# A nanobody on the helical surface of SarZ

The binder covered a mostly helical surface of SarZ, an HTH-type transcriptional regulator from Pasteurellaceae. Lysines and glutamates dominated this surface, alongside a few aliphatic side chains and asparagines from adjoining loops. All structures and outcomes here came from computation and remain predictions, untested by experiment.

Target sequence: MTIDNHQLSNQLCHRFYVISNAITRRYRASLEKVNLTYPQYVAMMALWEEDNISVGELHKKTLIDNGCLTLMLKKMCDKNLITLVVSETDKRMKRVKLTEKGAKLKEIVQKEREKAQQEQNKLLTEDEFQQLVFLLDKFKSGLI

Starting nanobody (VHH, 112 residues): EVQLVESGGGLVQAGGSLRLSCVASGITISKRLMAWYRQPPGNERDWVATILLDYLLYADSVKGRFTVSRDNAKNTLYLQMNSLEPEDTATYYCWDDQRQIWGQGTLVTVSS

In silico complex, binder last:
């Protein structure tokens, strides 16, 4: 039976579309357990790596659009994940600091990620997974 | 309509214990991110404890003395407070993170 590249199931773009949606749904379900949106999770990862950084530095680390970042940071303050502190040397600059709650959530989120990773490992062998990451990075670097 | 109603506050001597309750209606508290906060007189609200799934998180100021738990059958969140200190004097609030809803609070006064 010849593979027909015109069939929907054989299209590379459809594979990416279906897999991306499935991965996003799994991440959303996992993040809902910890009451984080994906952009909030990305921001928290950056802050767990380096706390008390400027909003500009957070933008650089996360690549979240500045307009979206401002609104998102306000929502994260409302969740008591972070505080915004006005810089003493430049009152237009704000620094983003983790709250005690935000800092302690790191361990829970990491454990839930590890559980998701274990489930993902059932789908592919370790070698298959490493090959997939290599091929995706190669493909990504050509499409930028 | 979602409501959180705290109870169990009162006057207690230092070294004593209290158990606070937060009865929820309009939501099922099972596996939700819920928390206790407290507002000392004249100060802002401080985070006390969080329960999320099976995880328990505590502020360093209360770790080892306070225990958060929930009873899914009664739809009730608890805060067991042991070895109370005068610095624990505050109005204690129950919080549901998903709906971002506070209870009305219950006052705890710890006398020395």
């Amino acid at each position: 039976m010849t593979i027909d590249n015109h069939q929907l199931s054989n299209q590379l773009c459809h594979r990416f579309y279906v897999i991306s949606n499935a991965i996003t749904r799994r991440y959303r379900a996992s993040l809902e357990k910890v009451n984080l949106t994906y952009p909030q999770y990305v921001a928290m990862m950056a802050l767990w790596e380096e706390d008390n950084i400027s909003v500009g530095e957070l933008h650089k680390k996360t690549l979240i659009d500045n307009g979206c970042l401002t609104l998102m940071l306000k929502k994260m303050c409302d969740k008591n994940l972070i505080t915004l502190v006005v810089s003493e040397t430049d009152k237009r600059m704000k620094r983003v600091k983790l709250t005690e709650k935000g800092a302690k959530l790191k361990e829970i989120v990491q454990k839930e990620r590890e559980k998701a990773q274990q489930e993902q490992n059932k789908l592919l062998t370790e070698d298959e997974f490493q090959q997939l990451v290599f091929l995706l990075d190669k493909f990504k670097s050509g499409l930028i | 309509e979602v409501q959180l109603v705290e109870s169990g506050g009162g006057l207690v001597q230092a070294g004593g214990s209290l158990r606070l309750s937060c009865v929820a209606s309009g939501i099922t508290i099972s596996k939700r991110l819920m928390a206790w906060y407290r507002q000392p007189p004249g100060n802002e609200r401080d985070w006390v404890a969080t329960i999320l799934l099976d995880y328990l998180l505590y502020a360093d100021s209360v770790k080892g003395r306070f225990t958060v738990s929930r009873d899914n059958a009664k739809n009730t969140l608890y805060l067991q407070m042991n070895s109370l200190e005068p610095e624990d004097t505050a109005t204690y609030y129950c919080w549901d993170d998903q709906r971002q809803i506070w209870g009305q609070g219950t006052l705890v006064t710890v006398s020395s």

Numbering is sequential along each chain and follows no antibody scheme. Each variant was built on and compared with the baseline, the best design up to that point.

## CDR2 and the target's charged helices

Swapping the binder's Leu53 to Glu, in CDR2, made the design rank far worse. The leucine had rested against target Glu112, and with glutamate the nanobody could not be placed reliably. Repulsion between neighbouring carboxylates was a likely cause.

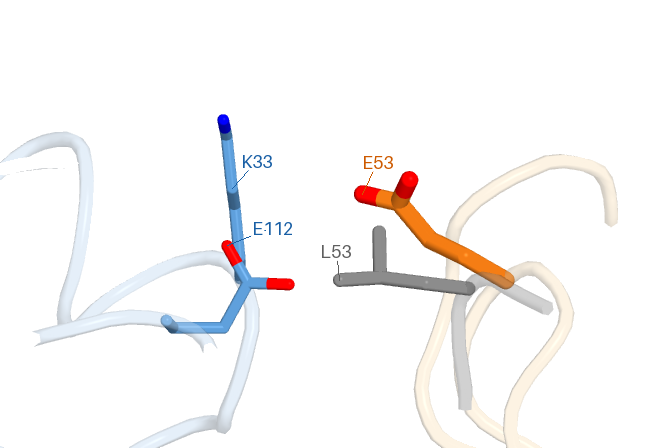
Leu53 to Glu overlaid on the earlier pose, with the old side chain in gray, the new one in orange, and target Lys33 and Glu112 in blue. These views use one predicted model apiece and draw its polar contacts as dashes; the description keeps to bonds found in a majority of the models.

Ala59 to Tyr, further along CDR2, had a strongly negative predicted effect. The alanine had only grazed target Glu100 and Lys104, and the variant yielded no trustworthy complex. There may have been too little room for an aromatic ring, so sparse contact did not necessarily mean free space.

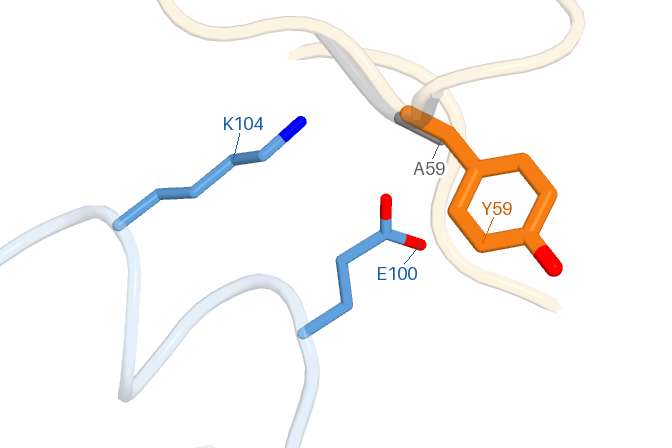
Ala59 to Tyr overlaid on the earlier pose, beside target Glu100 and Lys104.

With Leu53 to Tyr, the nanobody was predicted to bind better, and this variant became the baseline. Where leucine had touched target Glu112, tyrosine lay against target Lys33. An aromatic face can suit lysine's long aliphatic stem and positive tip, and it avoids the charge that glutamate had brought here. Hydrogen bonds also appeared from binder Tyr55 to target Lys115 and from binder Gln100 to the backbone of target Asp78, so the gain may not have been purely local.

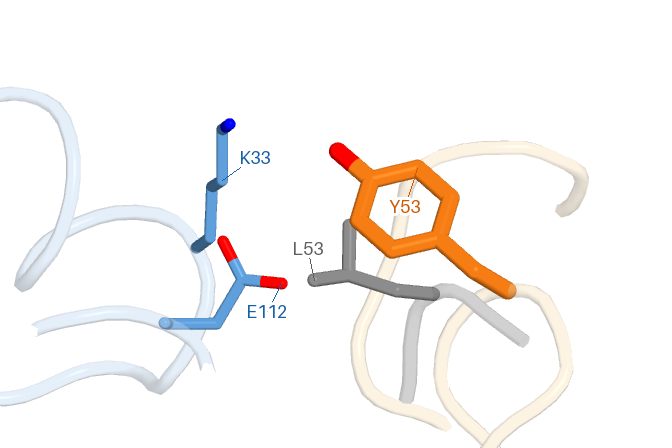
Leu53 to Tyr, shown with target Lys33 and Glu112.

## Along CDR3 and CDR2

Arg99 to Lys, in the binder's CDR3, left the ranking about the same and was not kept. Neither side chain had a lasting contact with SarZ, and the positive charge was conserved. The hydrogen bond from binder Tyr55 to target Lys115 disappeared, suggesting that it had contributed little.

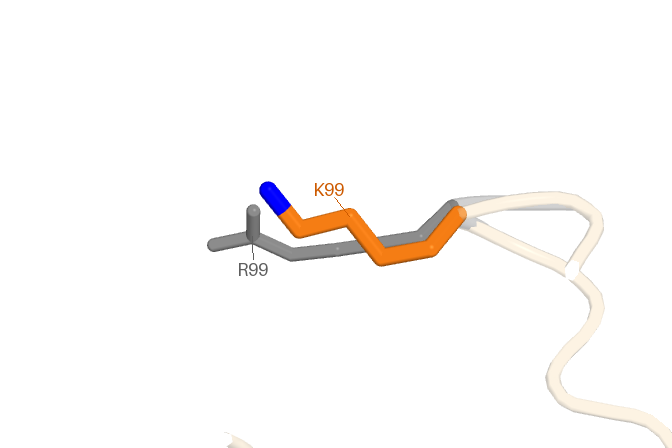
Arg99 to Lys, with no target residue near enough to draw.

When Leu57 was swapped to Asp in CDR2, predicted affinity decreased sharply. The leucine had nestled against target Lys104, Leu105 and Ile108, a largely nonpolar patch if the lysine's stem is included. No dependable binding mode emerged with aspartate. It probably gave up that packing while forcing a charge away from water, a cost the nearby lysine apparently could not offset.

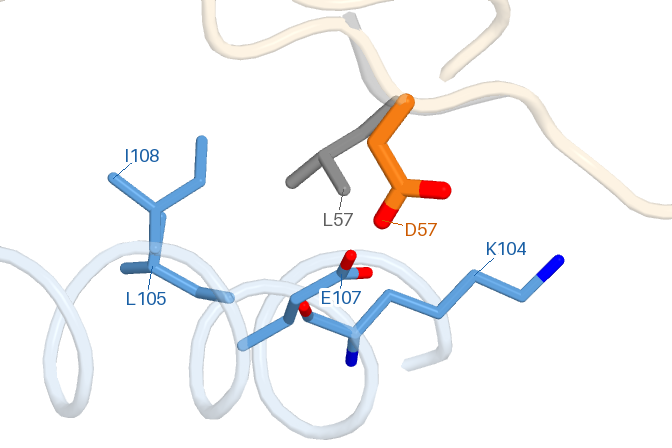
Leu57 to Asp overlaid on the earlier pose, facing target Lys104, Leu105, Glu107 and Ile108.

The neighbouring swap, Tyr58 to Gln, had a neutral predicted effect, and the baseline stood. Both residues hydrogen-bonded to target Lys104 through their own backbone, which plausibly made the ring dispensable. Binder Tyr55 lost its hydrogen bond and packing with target Glu112, without an evident penalty.

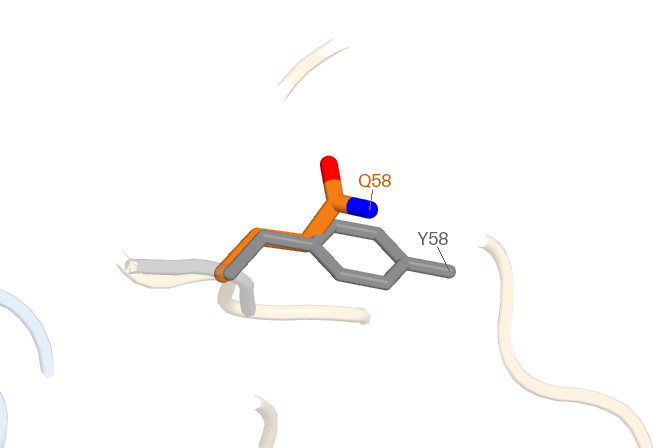
Tyr58 to Gln, with no target residue within drawing range.

Asp54 to Glu, also in CDR2, ranked about level with the baseline and was set aside. Neither acid engaged the target consistently, so the extra methylene seemed to offer nothing. Binder Tyr55 no longer leaned on target Glu112 or bonded to target Lys115, another sign that these contacts could come and go.

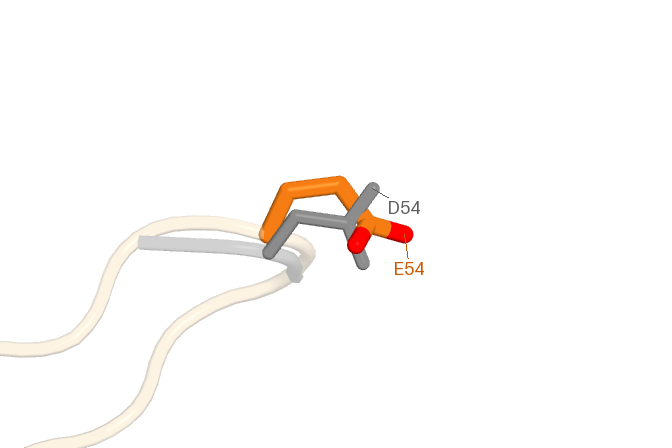
Asp54 to Glu, with no target residue close enough to appear.

## Around target Val34, Asn35 and Lys101

The variant carrying Asp97 to Arg in CDR3 was predicted to bind far worse. Aspartate had formed a salt bridge with target Lys101 and hydrogen bonds to target Asn35 through both backbone and side chain. With arginine, the model found no convincing placement. Reversing the charge likely turned attraction to the lysine into repulsion, and the longer side chain may have added crowding.

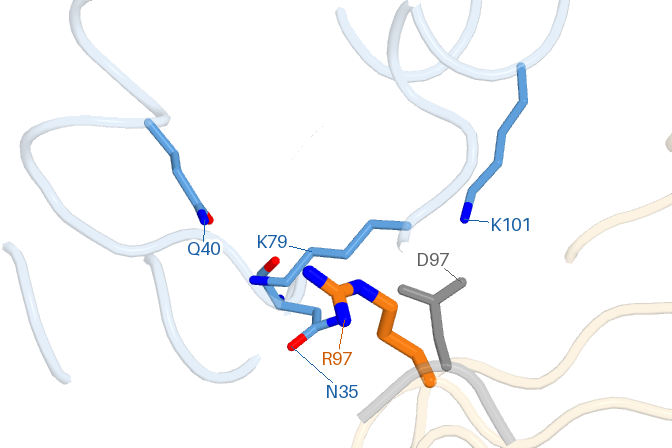
Asp97 to Arg overlaid on the earlier pose, among target Asn35, Gln40, Lys79 and Lys101.

Leu33 to Met, in the binder's CDR1, increased predicted affinity and was carried forward with Tyr53 as the new baseline. In the preceding baseline, leucine had merely brushed target Lys33, Val34 and Asn35, whereas methionine settled against Val34. Its flexible, unbranched chain probably reached that small hydrophobic surface more easily.

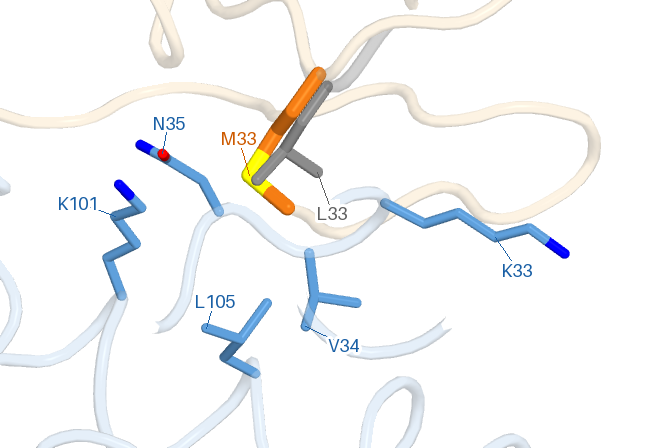
Leu33 to Met, shown with target Lys33, Val34, Asn35, Lys101 and Leu105.

At the same binder position, Met33 to Val ranked far worse, so methionine stayed. Valine contacted target Asn35 instead of Val34. Further away, binder Tyr55 lost its packing with target Lys111, binder Leu57 parted from target Leu105, and the backbone bond from binder Tyr58 to target Lys104 vanished. A short side chain branched close to the backbone may have changed how the whole nanobody sat. All three residues tried here were hydrophobic, which pointed to reach and shape as the difference.

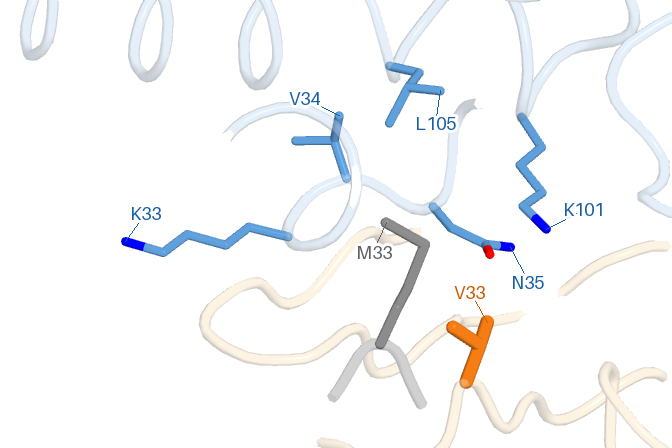
Met33 to Val, near target Lys33, Val34, Asn35, Lys101 and Leu105.

## The helical face from target Lys101 to Glu112

For Tyr55 to Phe in CDR2, the predicted effect was negative. The ring still lay against target Ile108 and Lys111, but removing the hydroxyl removed the hydrogen bond to target Glu112. That loss was the simplest explanation, though an uncertain one, since the same bond had vanished without penalty in the Gln58 variant.

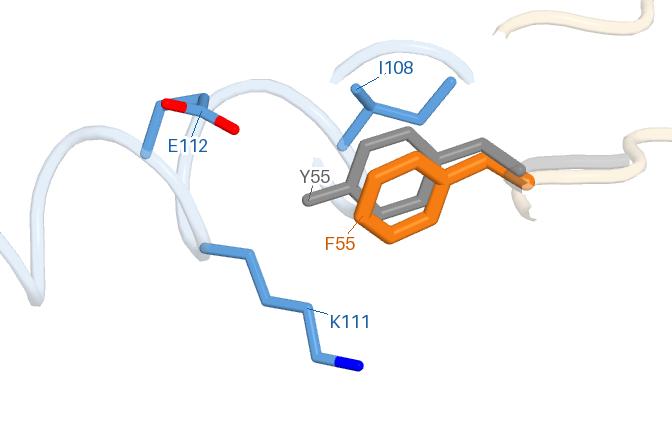
Tyr55 to Phe, beside target Ile108, Lys111 and Glu112.

Swapping Asp97 to Gln in CDR3 caused a large decrease in predicted affinity. In place of the baseline's bonds to target Asn35 and salt bridge to target Lys101, there was no reliable complex to inspect. Glutamine is neutral and can hydrogen-bond, so repulsion alone could not explain both swaps at this position. The negative charge, aspartate's short length, or both appeared to matter.

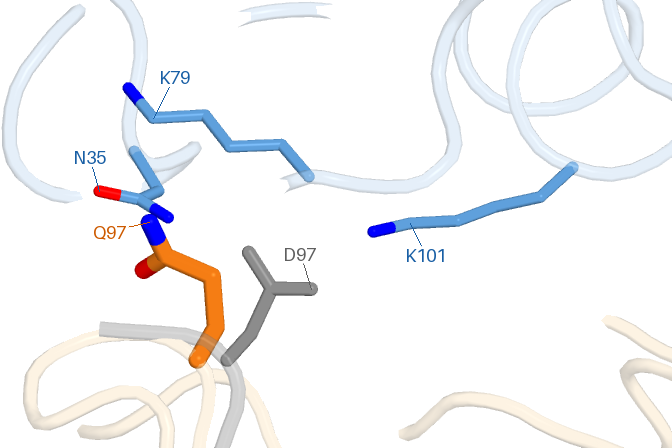
Asp97 to Gln overlaid on the earlier pose, with target Asn35, Lys79 and Lys101.

Tyr58 to Lys, in CDR2, was predicted to bind about as well as the baseline and was not adopted. The backbone hydrogen bond to target Lys104 persisted. Aromatic, neutral polar and positive side chains had now fared alike here, consistent with a contact made by the main chain.

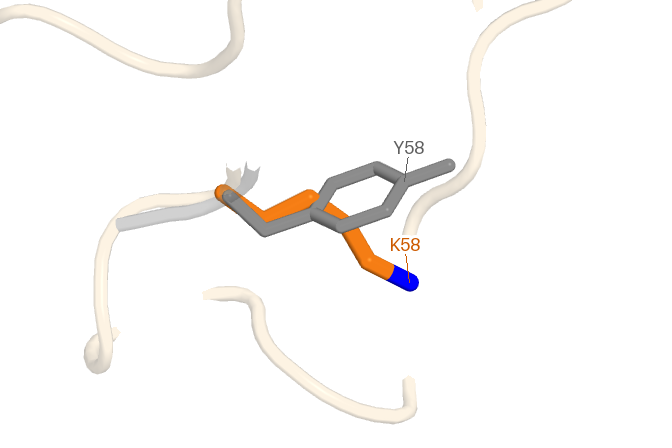
Tyr58 to Lys, with no target residue near enough to show.

The Tyr55 to Trp variant ranked worse. The larger ring kept contact with target Ile108 and Lys111 and also reached target Glu107, but made no hydrogen bond to target Glu112. As with phenylalanine, aromatic packing seemed unable to replace tyrosine's hydroxyl, even when spread over more of the helix.

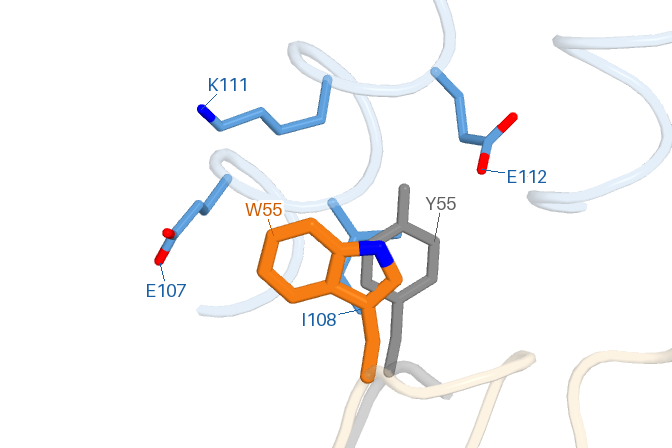
Tyr55 to Trp, alongside target Glu107, Ile108, Lys111 and Glu112.

Leu57 to Phe, in CDR2, had a large negative predicted effect. Leucine's fit against target Lys104, Leu105 and Ile108 gave way to a model with no credible docking arrangement. Phenylalanine is also hydrophobic, so its bulk or flat shape was the probable obstacle. Together with the aspartate swap, this suggested a patch selective for both shape and nonpolar character.

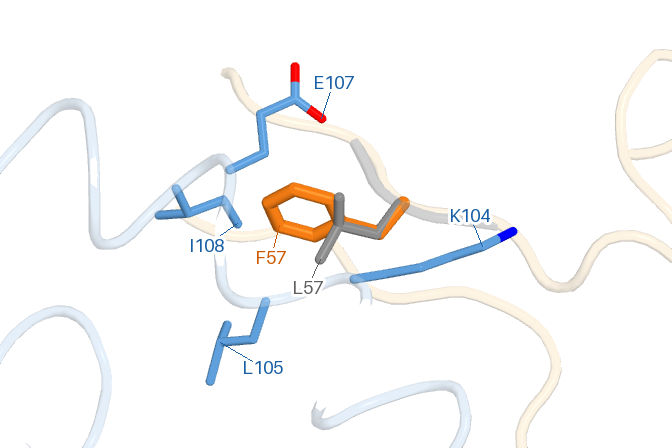
Leu57 to Phe overlaid on the earlier pose, facing target Lys104, Leu105, Glu107 and Ile108.

## The whole interface

The best design combined Leu33 to Met with Leu53 to Tyr. It ranked far better than the starting nanobody, although its interface was predicted with only moderate confidence.

Final sequence: EVQLVESGGGLVQAGGSLRLSCVASGITISKRMMAWYRQPPGNERDWVATILYDYLLYADSVKGRFTVSRDNAKNTLYLQMNSLEPEDTATYYCWDDQRQIWGQGTLVTVSS

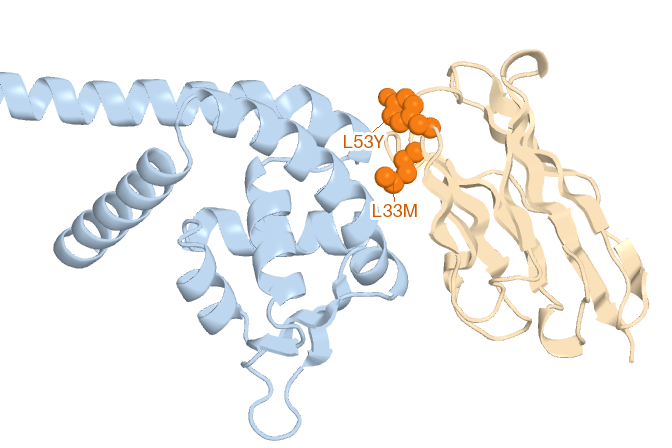
The final complex, with SarZ in pale blue, the nanobody in pale orange, and binder Met33 and Tyr53 as orange spheres.

The nanobody's framework supplied part of the modelled interface. Binder Tyr37 hydrogen-bonded to target Asn80, binder Trp47 lay across target Glu100, Lys101 and Lys104, and binder Asp60 formed a salt bridge with target Lys104 while sitting near the like-charged Glu100. These binder positions were never varied, nor was Leu52, which touched target Val34, so their preferences remained unknown.

Among the binder positions tested, the predictions favored leucine at 57 for the patch around target Leu105 and Ile108, and aspartate at 97 for target Asn35 and Lys101. They also favored a long, flexible hydrophobic side chain at 33 to reach target Val34, tyrosine at 53 against target Lys33, and tyrosine at 55, with its ring on the helix and its hydroxyl toward target Glu112. Binder positions 54, 58 and 99 tolerated the swaps tried but gained nothing from them. The predictions argued against acids at 53 or 57, bulky rings at 57 or 59, a short branched residue at 33, other aromatics at 55, and a neutral or positive replacement at 97.